The target is a Type II secretion system F family protein from the Terrabacteria group, possibly a single domain of it.

Target sequence: MQVTAEELRDWTRDFYNVLMEPNGSSLLDLFSSTIAKQPNHHFQRVLMEVRDALMAGHSLSGAMSQHPDVFNATYITIIRYGEIYGEVDLTLQRFLERPEDMQPRCQVRPPQ

Starting antibody Fv: VH: QVQLVQSGAEVKKPGASVKVSCKASGYNFNLFGIHWVRQAPGQGLEWIGKISPEFGYTHFNQKFEDRATLTVDRSTSTVYMELSSLRSEDTAVYYCAKKRNYGFLYWGQGTTVTVSS VL: DIQMTQSPSSLSASVGDRVTITCRTSGNVRNRLAWYQQKPGKAPKLLIYNANSLADAVPSRFSGSGSGTDYTLTISSLQPEDFATYYCQHNSELPLTFGGGTKVEIK

Predicted complex (target, then binder):
């Protein structure tokens, strides 16, 4: 079953909220906690594959880019921007507040 | 629990360099930048710069750009701030800090750097 | 660089007083405005972010308001533990800058 934009937004909100918890959990643990909540089993499988790629040492944007049917280029650009500038929380917040108006910054620097 | 633990106090002579460490724990080190802020005795707060651990991106307050260096050791989740060509006016408490949203929610305990003859 | 003008620089107040501190910015910071409390020998403590959002575990007597270039921190009923120095700070663009501080003292 194809992942809808609403399902992606709802998961993104859940991930953002869990990521902001001051509880000491690892990214892997936090990410894992969001998977079981998803009613769409295809989305669960995609998120499990993203988690596995994180375990293998891929960046979050790199892991997500392997699933373009769920995470489109705009979404990946948002995540990558936050990773480059250390502002993943702020870029997710901006996405959740105004996804239709969100633009990547005019520059995404190539990885060094 | 998010913690930022800094190295101990330093006493330096003018012209020397100082390197202050900030060890982070309790969160996803690679996803969030570490900022550095200083406070001279009896003075306000001054932002020095930031480093993003994943790609090592740095941005500095222009005042410090020619003397400050930020580096990261991802294996120990530690950021280092080095300030060179020290002057007496660099005497301050140096803090590392991490944002949550648009505010510095987490601060290191501070590292006193004293520059004197 | 956005300059932050905080006023007053100090004030004297009694327990129970309503305290108002203002922060004016040289450019629109789009509500990316934080308030901190600092006691001697301690790191700053975040009170307010995004102009009016209360940080976790901060008492509800603290509130923030304002927009654009004019922002206000209010303490509705001052408590003994609130005697401290308060700073505003913007997160709109780099470099990040802080206000000069407001020392709140016992009258």
């Amino acid at each position: 079953m194809q992942v809808t934009a609403e399902e992606l937004r709802d998961w993104t909100r859940d991930f953002y909220n869990v990521l902001m918890e001051p509880n000491g959990s690892s990214l892997l643990d936090l990410f894992s906690s969001t998977i079981a909540k998803q009613p769409n089993h295809h989305f669960q499988r995609v998120l499990m594959e993203v988690r596995d790629a994180l375990m293998a040492g891929h960046s979050l944007s790199g892991a997500m880019s392997q699933h373009p049917d769920v995470f489109n280029a705009t979404y990946i650009t948002i995540i990558r921007y936050g990773e480059i500038y250390g502002e993943v929380d702020l870029t997710l917040q901006r996405f959740l507040e105004r996804p239709e108006d969100m633009q990547p910054r005019c520059q995404v620097r190539p990885p060094q | 629990q998010v913690q930022l633990v800094q190295s101990g106090a330093e006493v330096k002579k003018p012209g020397a360099s100082v390197k202050v460490s900030c060890k982070a724990s309790g969160y996803n080190f690679n996803l969030f930048g570490i900022h550095w802020v200083r406070q001279a005795p009896g003075q306000g707060l001054e932002w020095i710069g930031k480093i993003s651990p994943e790609f090592g991106y740095t941005h500095f307050n222009q005042k410090f750009e020619d003397r400050a260096t930020l580096t990261v050791d991802r294996s120990t989740s530690t950021v280092y701030m080095e300030l060179s060509s020290l002057r007496s006016e660099d005497t301050a408490v140096y803090y590392c800090a991490k944002k949550r949203n648009y505010g510095f929610l987490y601060w290191g305990q501070g590292t006193t750097v004293t520059v004197s003859s | 660089d956005i300059q932050m003008t905080q006023s007053p620089s100090s004030l004297s107040a009694s327990v129970g007083d309503r305290v108002t501190i203002t922060c004016r910015t040289s450019g629109n910071v789009r509500n990316r405005l934080a308030w901190y409390q600092q006691k001697p020998g301690k790191a700053p403590k975040l009170l307010i972010y995004n102009a009016n959002s209360l940080a976790d575990a901060v008492p509800s007597r603290f509130s923030g308001s304002g927009s654009g270039t004019d922002y206000t921190l209010t303490i509705s009923s001052l408590q003994p533990e609130d005697f401290a120095t308060y700073y505003c700070q913007h997160n709109s663009e780099l470099p990040l800058t802080f206000g000069g501080g407001t020392k709140v003292e016992i009258k």

All structures and effects described here come from computer prediction, and none has been checked by experiment.

The first candidate combines H:G33H, H:K99R and H:N101D, and is expected to reduce affinity. (H: and L: mark the antibody's heavy and light chains, each numbered sequentially; residues without a prefix belong to the target.) Neither this candidate nor the starting antibody is placed reliably on the target, so contacts cannot explain the effect of these CDR-H1 and CDR-H3 changes. The starting antibody remains the reference, the design to beat.

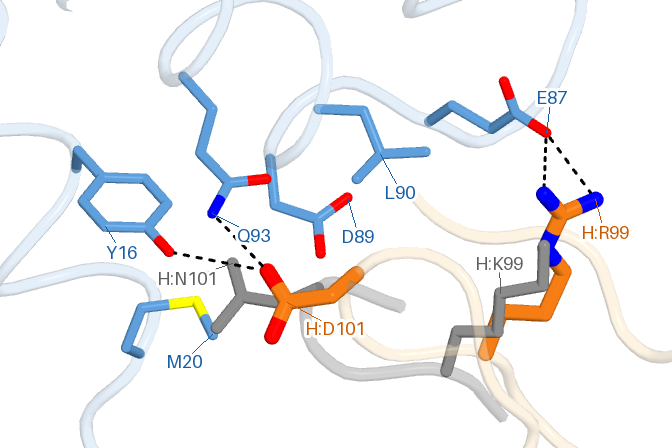
H:N101D and H:K99R near target Y16, M20, E87 and D89, with old side chains in gray, new ones in orange and target residues in blue. Only one of the repeated predictions is pictured each time, with dashes for its possible hydrogen bonds; some don't hold up in repeat predictions, and the text doesn't count them.

H:L31Q, in CDR-H1, is expected to hurt. It exchanges a hydrophobic side chain for a polar amide, but with the binding mode uncertain before and after, the loss cannot be traced to a contact. The leucine stays.

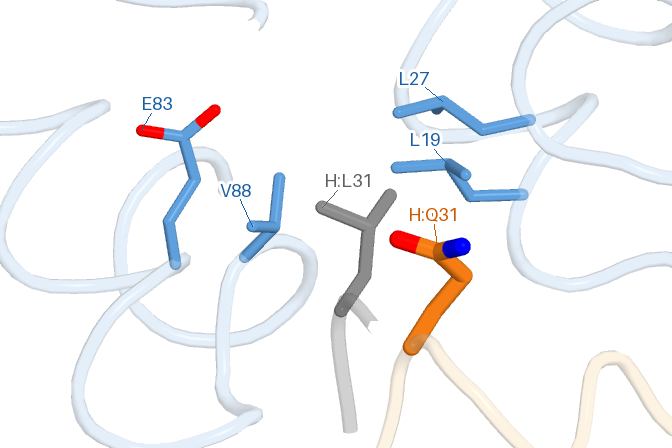
H:L31Q with target L19, L27, E83 and V88.

For H:K50E and H:E54M together, both in CDR-H2, the predicted effect is strongly positive. A well-defined complex now emerges, with H:M54 lying against H58 and S59 in a target loop. A flexible, uncharged methionine may suit that surface better than glutamate. H:E50 ends up close to E87, a pairing of like charges that would normally be unfavorable. Methionine therefore offers the easier explanation, although neither mutation is tested alone. This candidate becomes the reference.

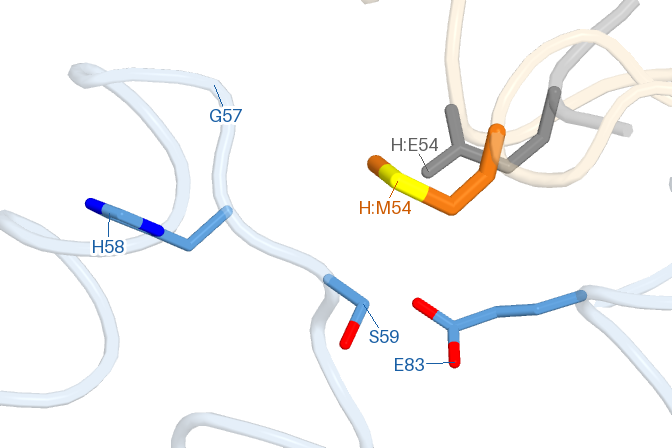
H:E54M with target G57, H58, S59 and E83.

Pairing H:L31Y with H:G33Q in CDR-H1 is expected to reduce affinity sharply. In the reference, H:L31 rests against the hydrophobic L54 and L60, while H:G33 makes a backbone-to-backbone hydrogen bond with G86. The candidate loses its well-defined placement. Both mutations add bulk where the loop approaches the target closely, so crowding is a plausible cause, though either could be responsible. Neither is kept.

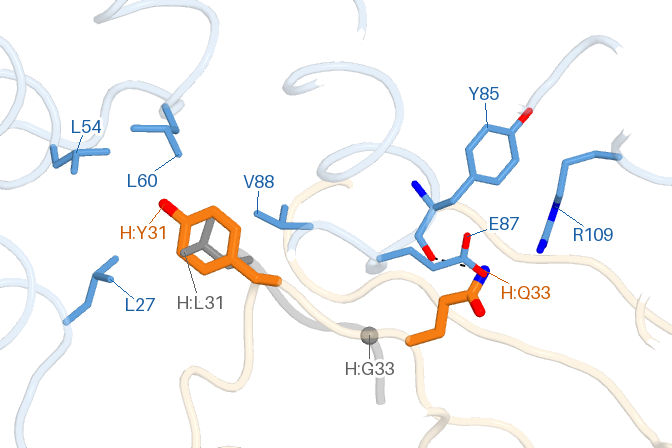
H:L31Y and H:G33Q with target L27, L54, L60, Y85, E87 and V88.

The next candidate carries H:L31F and H:K99D, and its predicted effect is strongly negative. In CDR-H3, H:K99 forms a salt bridge with E87, and aspartate turns that attraction into a likely repulsion. The antibody also shifts: H:F31 meets L19 and V88, where leucine met L54 and L60. H:N28 gains contact with L19, but H:M54 loses H58 and H:F55 loses R80. The charge reversal and the larger ring may both contribute, and the reference stands.

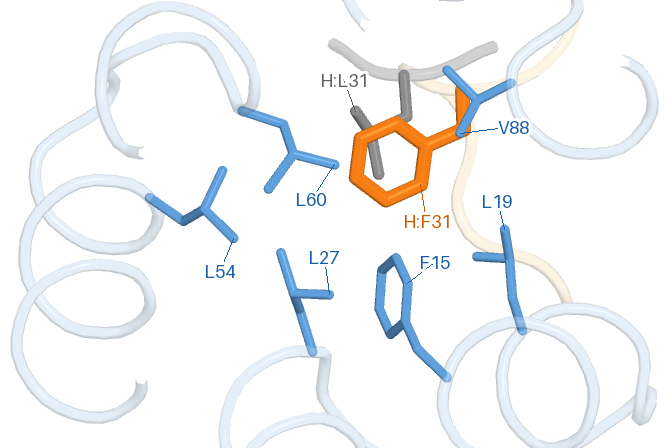
H:L31F with target L19, L27, L54, L60 and V88.

H:Y57D, in CDR-H2, is expected to enhance affinity. Tyrosine and aspartate both touch I84, so the contact at this position does not explain the gain. Nearby, however, H:S52 acquires a hydrogen bond to the backbone of G86, suggesting that the loop settles a little differently against the target. H:D57 joins the reference.

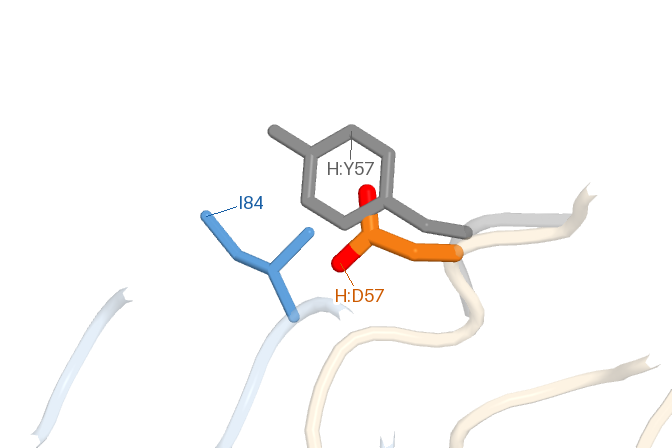
H:Y57D beside target I84.

With H:Y102F, in CDR-H3, the predicted effect is negative. Phenylalanine preserves the contact with L90 but lacks the hydroxyl group, and the hydrogen bond to R94 disappears. H:S52 also loses its contact with Y85 and its bond to G86, and H:N101 parts from M20. In this arrangement of the complex, a polar group at H:102 may help steady the wider interface. Tyrosine is retained.

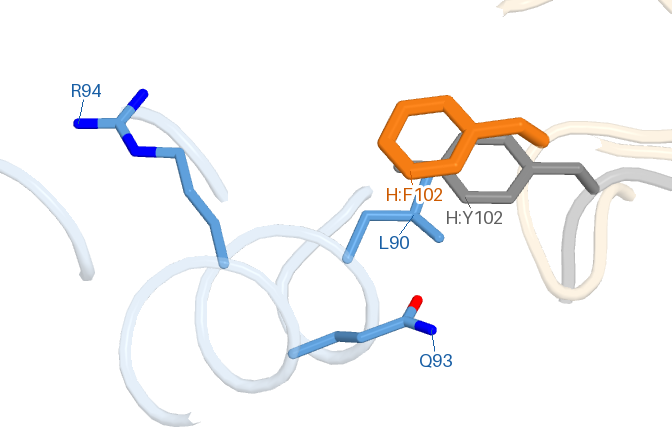
H:Y102F with target L90, Q93 and R94.

Changing all three heavy-chain CDRs at once, with H:F32N, H:S52V and H:N101V, is expected to hurt badly. In the reference, H:F32 sits against L19 and D89, H:S52 touches Y85 and hydrogen-bonds to the backbone of E83 and G86, and H:N101 contacts M20. The candidate has no dependable placement. Losing an aromatic ring at H:32 or forcing a branched side chain into H:52 could each be costly, but the effects cannot be separated. All three mutations are dropped.

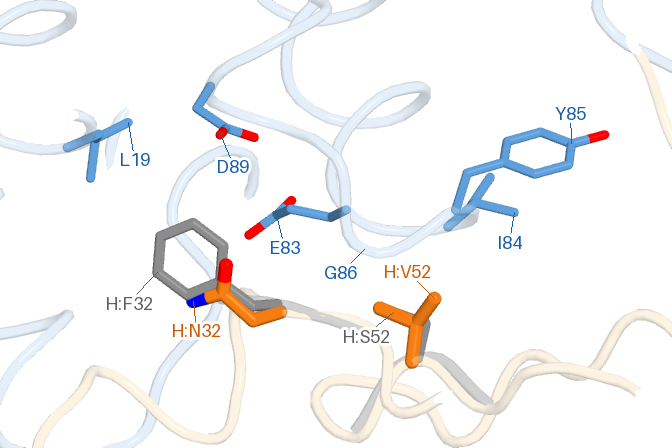
H:S52V and H:F32N, laid onto the reference's pose, with target L19, E83, I84, Y85, G86 and D89.

H:S52A on its own is expected to help. Alanine gives up the serine's hydrogen bonds to the backbone of E83 and G86, keeps the contact with Y85 and adds one with I84. A small nonpolar group apparently suits this spot better. A buried hydroxyl must shed its water, and the hydrogen bonds it makes do not always repay that cost. The mutation is carried forward.

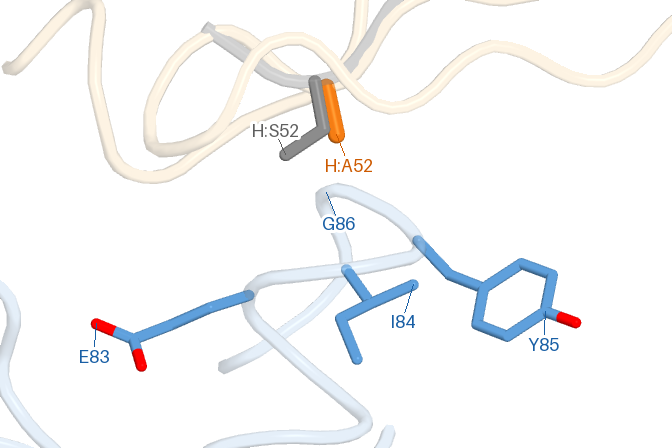
H:S52A with target E83, I84, Y85 and G86.

H:F55M, also in CDR-H2, is expected to reduce affinity. The phenylalanine lies against S59 and E83, whereas methionine finds no lasting partner. H:L31 also loses L60, H:A52 loses I84, and H:R100 trades P22 for M20. A flat, rigid ring probably covers this surface better than a flexible chain does, so H:F55 stays.

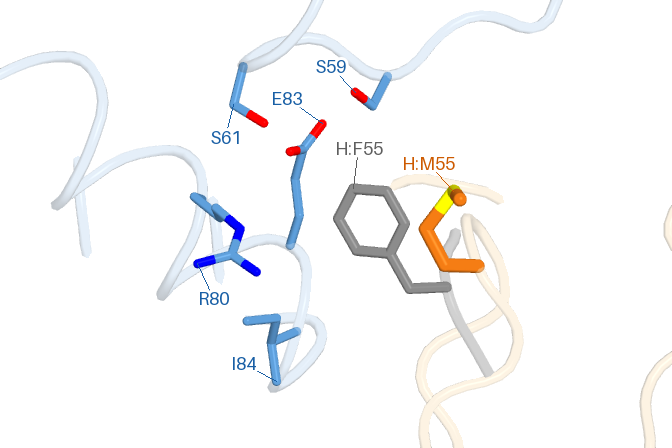
H:F55M with target S59, S61, R80, E83 and I84.

The predicted effect of H:A52I is strongly negative. Alanine fits against I84 and Y85, but with isoleucine the antibody can no longer be positioned with confidence. Because both are nonpolar, size and shape are the likely problem. The space seems to admit serine or alanine but not a branched side chain, which also agrees with the earlier candidate containing H:S52V. The reference keeps alanine.

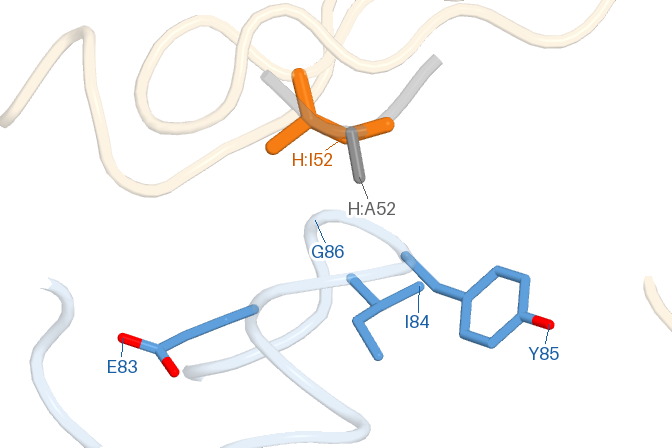
H:A52I with target E83, I84, Y85 and G86.

Together, H:F55Y and the CDR-L1 mutation L:R32L are expected to hurt. Locally, both look reasonable. H:Y55 preserves the ring's contacts and adds hydrogen bonds to S59, S61 and E83, while L:L32 removes a positive charge near R94, though it makes no stable contact itself. Elsewhere, H:L31 loses L54, H:N101 loses M20, and H:R100 moves from P22 to M20. Those losses may outweigh the local gains, but it is unclear which mutation causes them. The reference is unchanged.

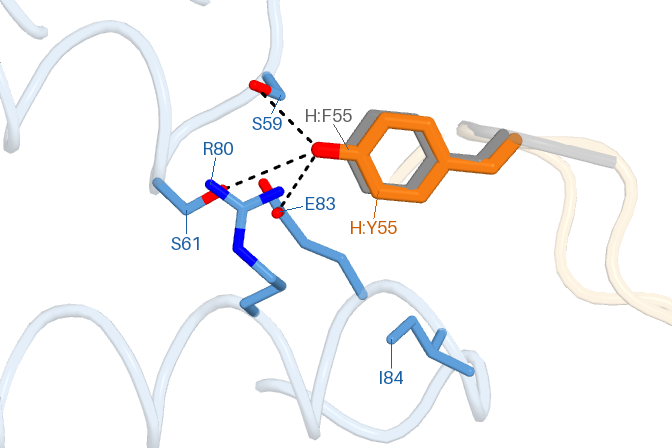
H:F55Y with target S59, S61, R80, E83 and I84.

H:L31V is expected to reduce affinity greatly. Valine touches L19 and V88 in place of the leucine's L54 and L60. H:M54 loses H58 and H:N101 loses M20, although H:R100 picks up M20. Valine is shorter and branches closer to the backbone, so it probably cannot reach as far into the hydrophobic patch. Hydrophobicity alone seems insufficient here, and leucine is kept.

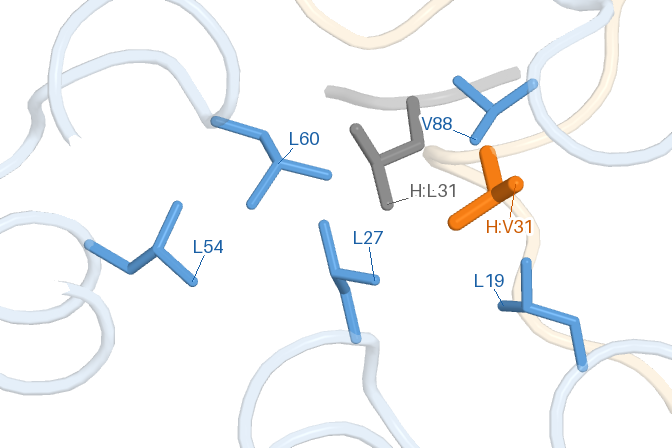
H:L31V with target L19, L27, L54, L60 and V88.

For the combination of H:N28F, H:D57W and H:N101H, the predicted effect is positive. Where H:N28 touched only L27, H:F28 nestles among L19, L27, F31 and L54, a hydrophobic cluster well suited to an aromatic ring. H:W57 lies against Y85, whereas aspartate touched I84. H:H101 keeps the contact with M20 and adds a hydrogen bond to Y16.

The antibody shifts as well. H:L31 leaves L54 but gains contact and a backbone-to-backbone hydrogen bond with V88, and H:F55 reaches I84 as H:A52 and H:H59 move off it. Each new side chain could be contributing, and none can be credited separately. All three enter the reference.

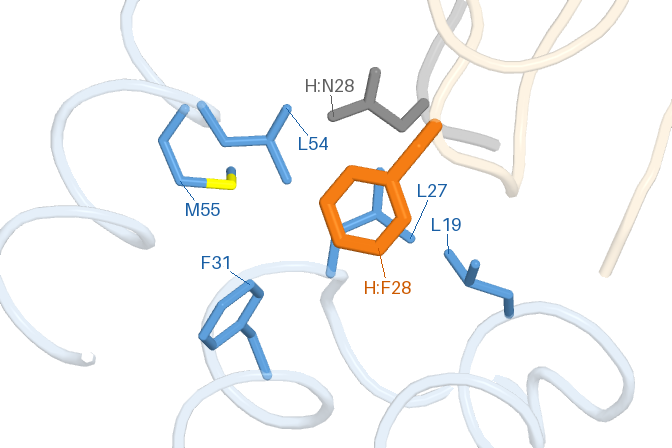
H:N28F with target L19, L27, F31, L54 and M55.

H:Y102N is expected to leave affinity about the same. Tyrosine rests against L90, which asparagine only grazes, so this contact appears to contribute little. The contrast with H:Y102F may reflect the changed setting: the current reference no longer shows the hydrogen bond to R94, and asparagine is itself polar. With no clear gain, tyrosine remains.

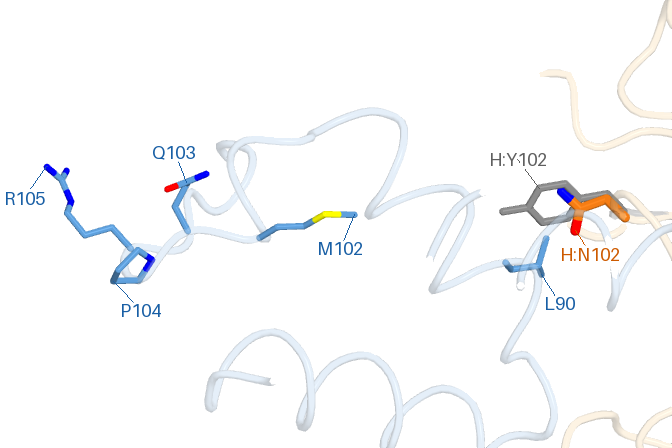
H:Y102N with target L90, M102, P104 and R105.

H:L31R is expected to hurt severely. The leucine is tucked against L60, E83 and V88, with its backbone bonded to V88, and with arginine the complex loses its defined arrangement. Although E83 might seem a partner for a positive charge, a long, charged side chain probably fits poorly in this largely hydrophobic site. The mutation is not adopted.

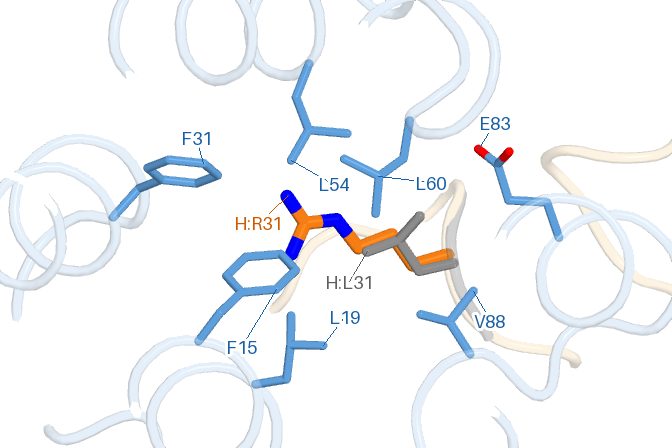
H:L31R, laid onto the reference's pose, with target F15, L19, F31, L54, L60, E83 and V88.

The best design overall carries H:N28F, H:K50E, H:S52A, H:E54M, H:Y57W and H:N101H, with the light chain unchanged. It has a confidently modelled interface and is expected to bind far better than the starting antibody.

Final antibody Fv: VH: QVQLVQSGAEVKKPGASVKVSCKASGYFFNLFGIHWVRQAPGQGLEWIGEIAPMFGWTHFNQKFEDRATLTVDRSTSTVYMELSSLRSEDTAVYYCAKKRHYGFLYWGQGTTVTVSS VL: DIQMTQSPSSLSASVGDRVTITCRTSGNVRNRLAWYQQKPGKAPKLLIYNANSLADAVPSRFSGSGSGTDYTLTISSLQPEDFATYYCQHNSELPLTFGGGTKVEIK

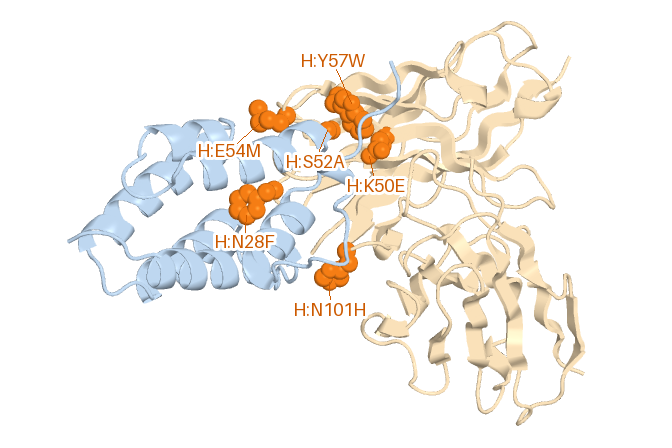
The whole final complex, with the target in pale blue, the antibody in pale orange and the side chains that differ from the start as orange spheres.

The predictions favor an interface carried by the heavy-chain loops. In CDR-H1, they favor hydrophobic side chains against the target's helices: H:F28 among L19, L27, F31 and L54, H:F32 against L19 and D89, and above all H:L31 against L60 and V88. Every candidate that replaces this leucine is predicted to be worse. The backbones of H:L31 and H:G33 hydrogen-bond to V88 and G86, a close approach that argues for keeping the glycine.

In CDR-H2, the favored pattern is a tiny nonpolar H:A52 beside Y85, an uncharged H:M54 against H58, S59 and E83, and an aromatic H:F55 over S59, E83 and I84. H:W57 covers Y85, although that position also accepts aspartate. CDR-H3 supplies polar contacts on either side of M20 and beyond: H:R100 bonds to the M20 backbone and forms a salt bridge with E21, and H:H101 bonds to Y16. H:Y102, against L90, appears less critical in the final arrangement.

The predictions disfavor shortening H:31 or giving it a polar or charged side chain, branching at H:52, and replacing the ring at H:55 with methionine. On weaker evidence, from combined mutations, they also disfavor a ring at H:31, bulk at H:33, loss of the ring at H:32 and an acidic H:99 facing E87. Across these candidates, a close fit in size and shape appears to matter more than extra hydrogen bonds.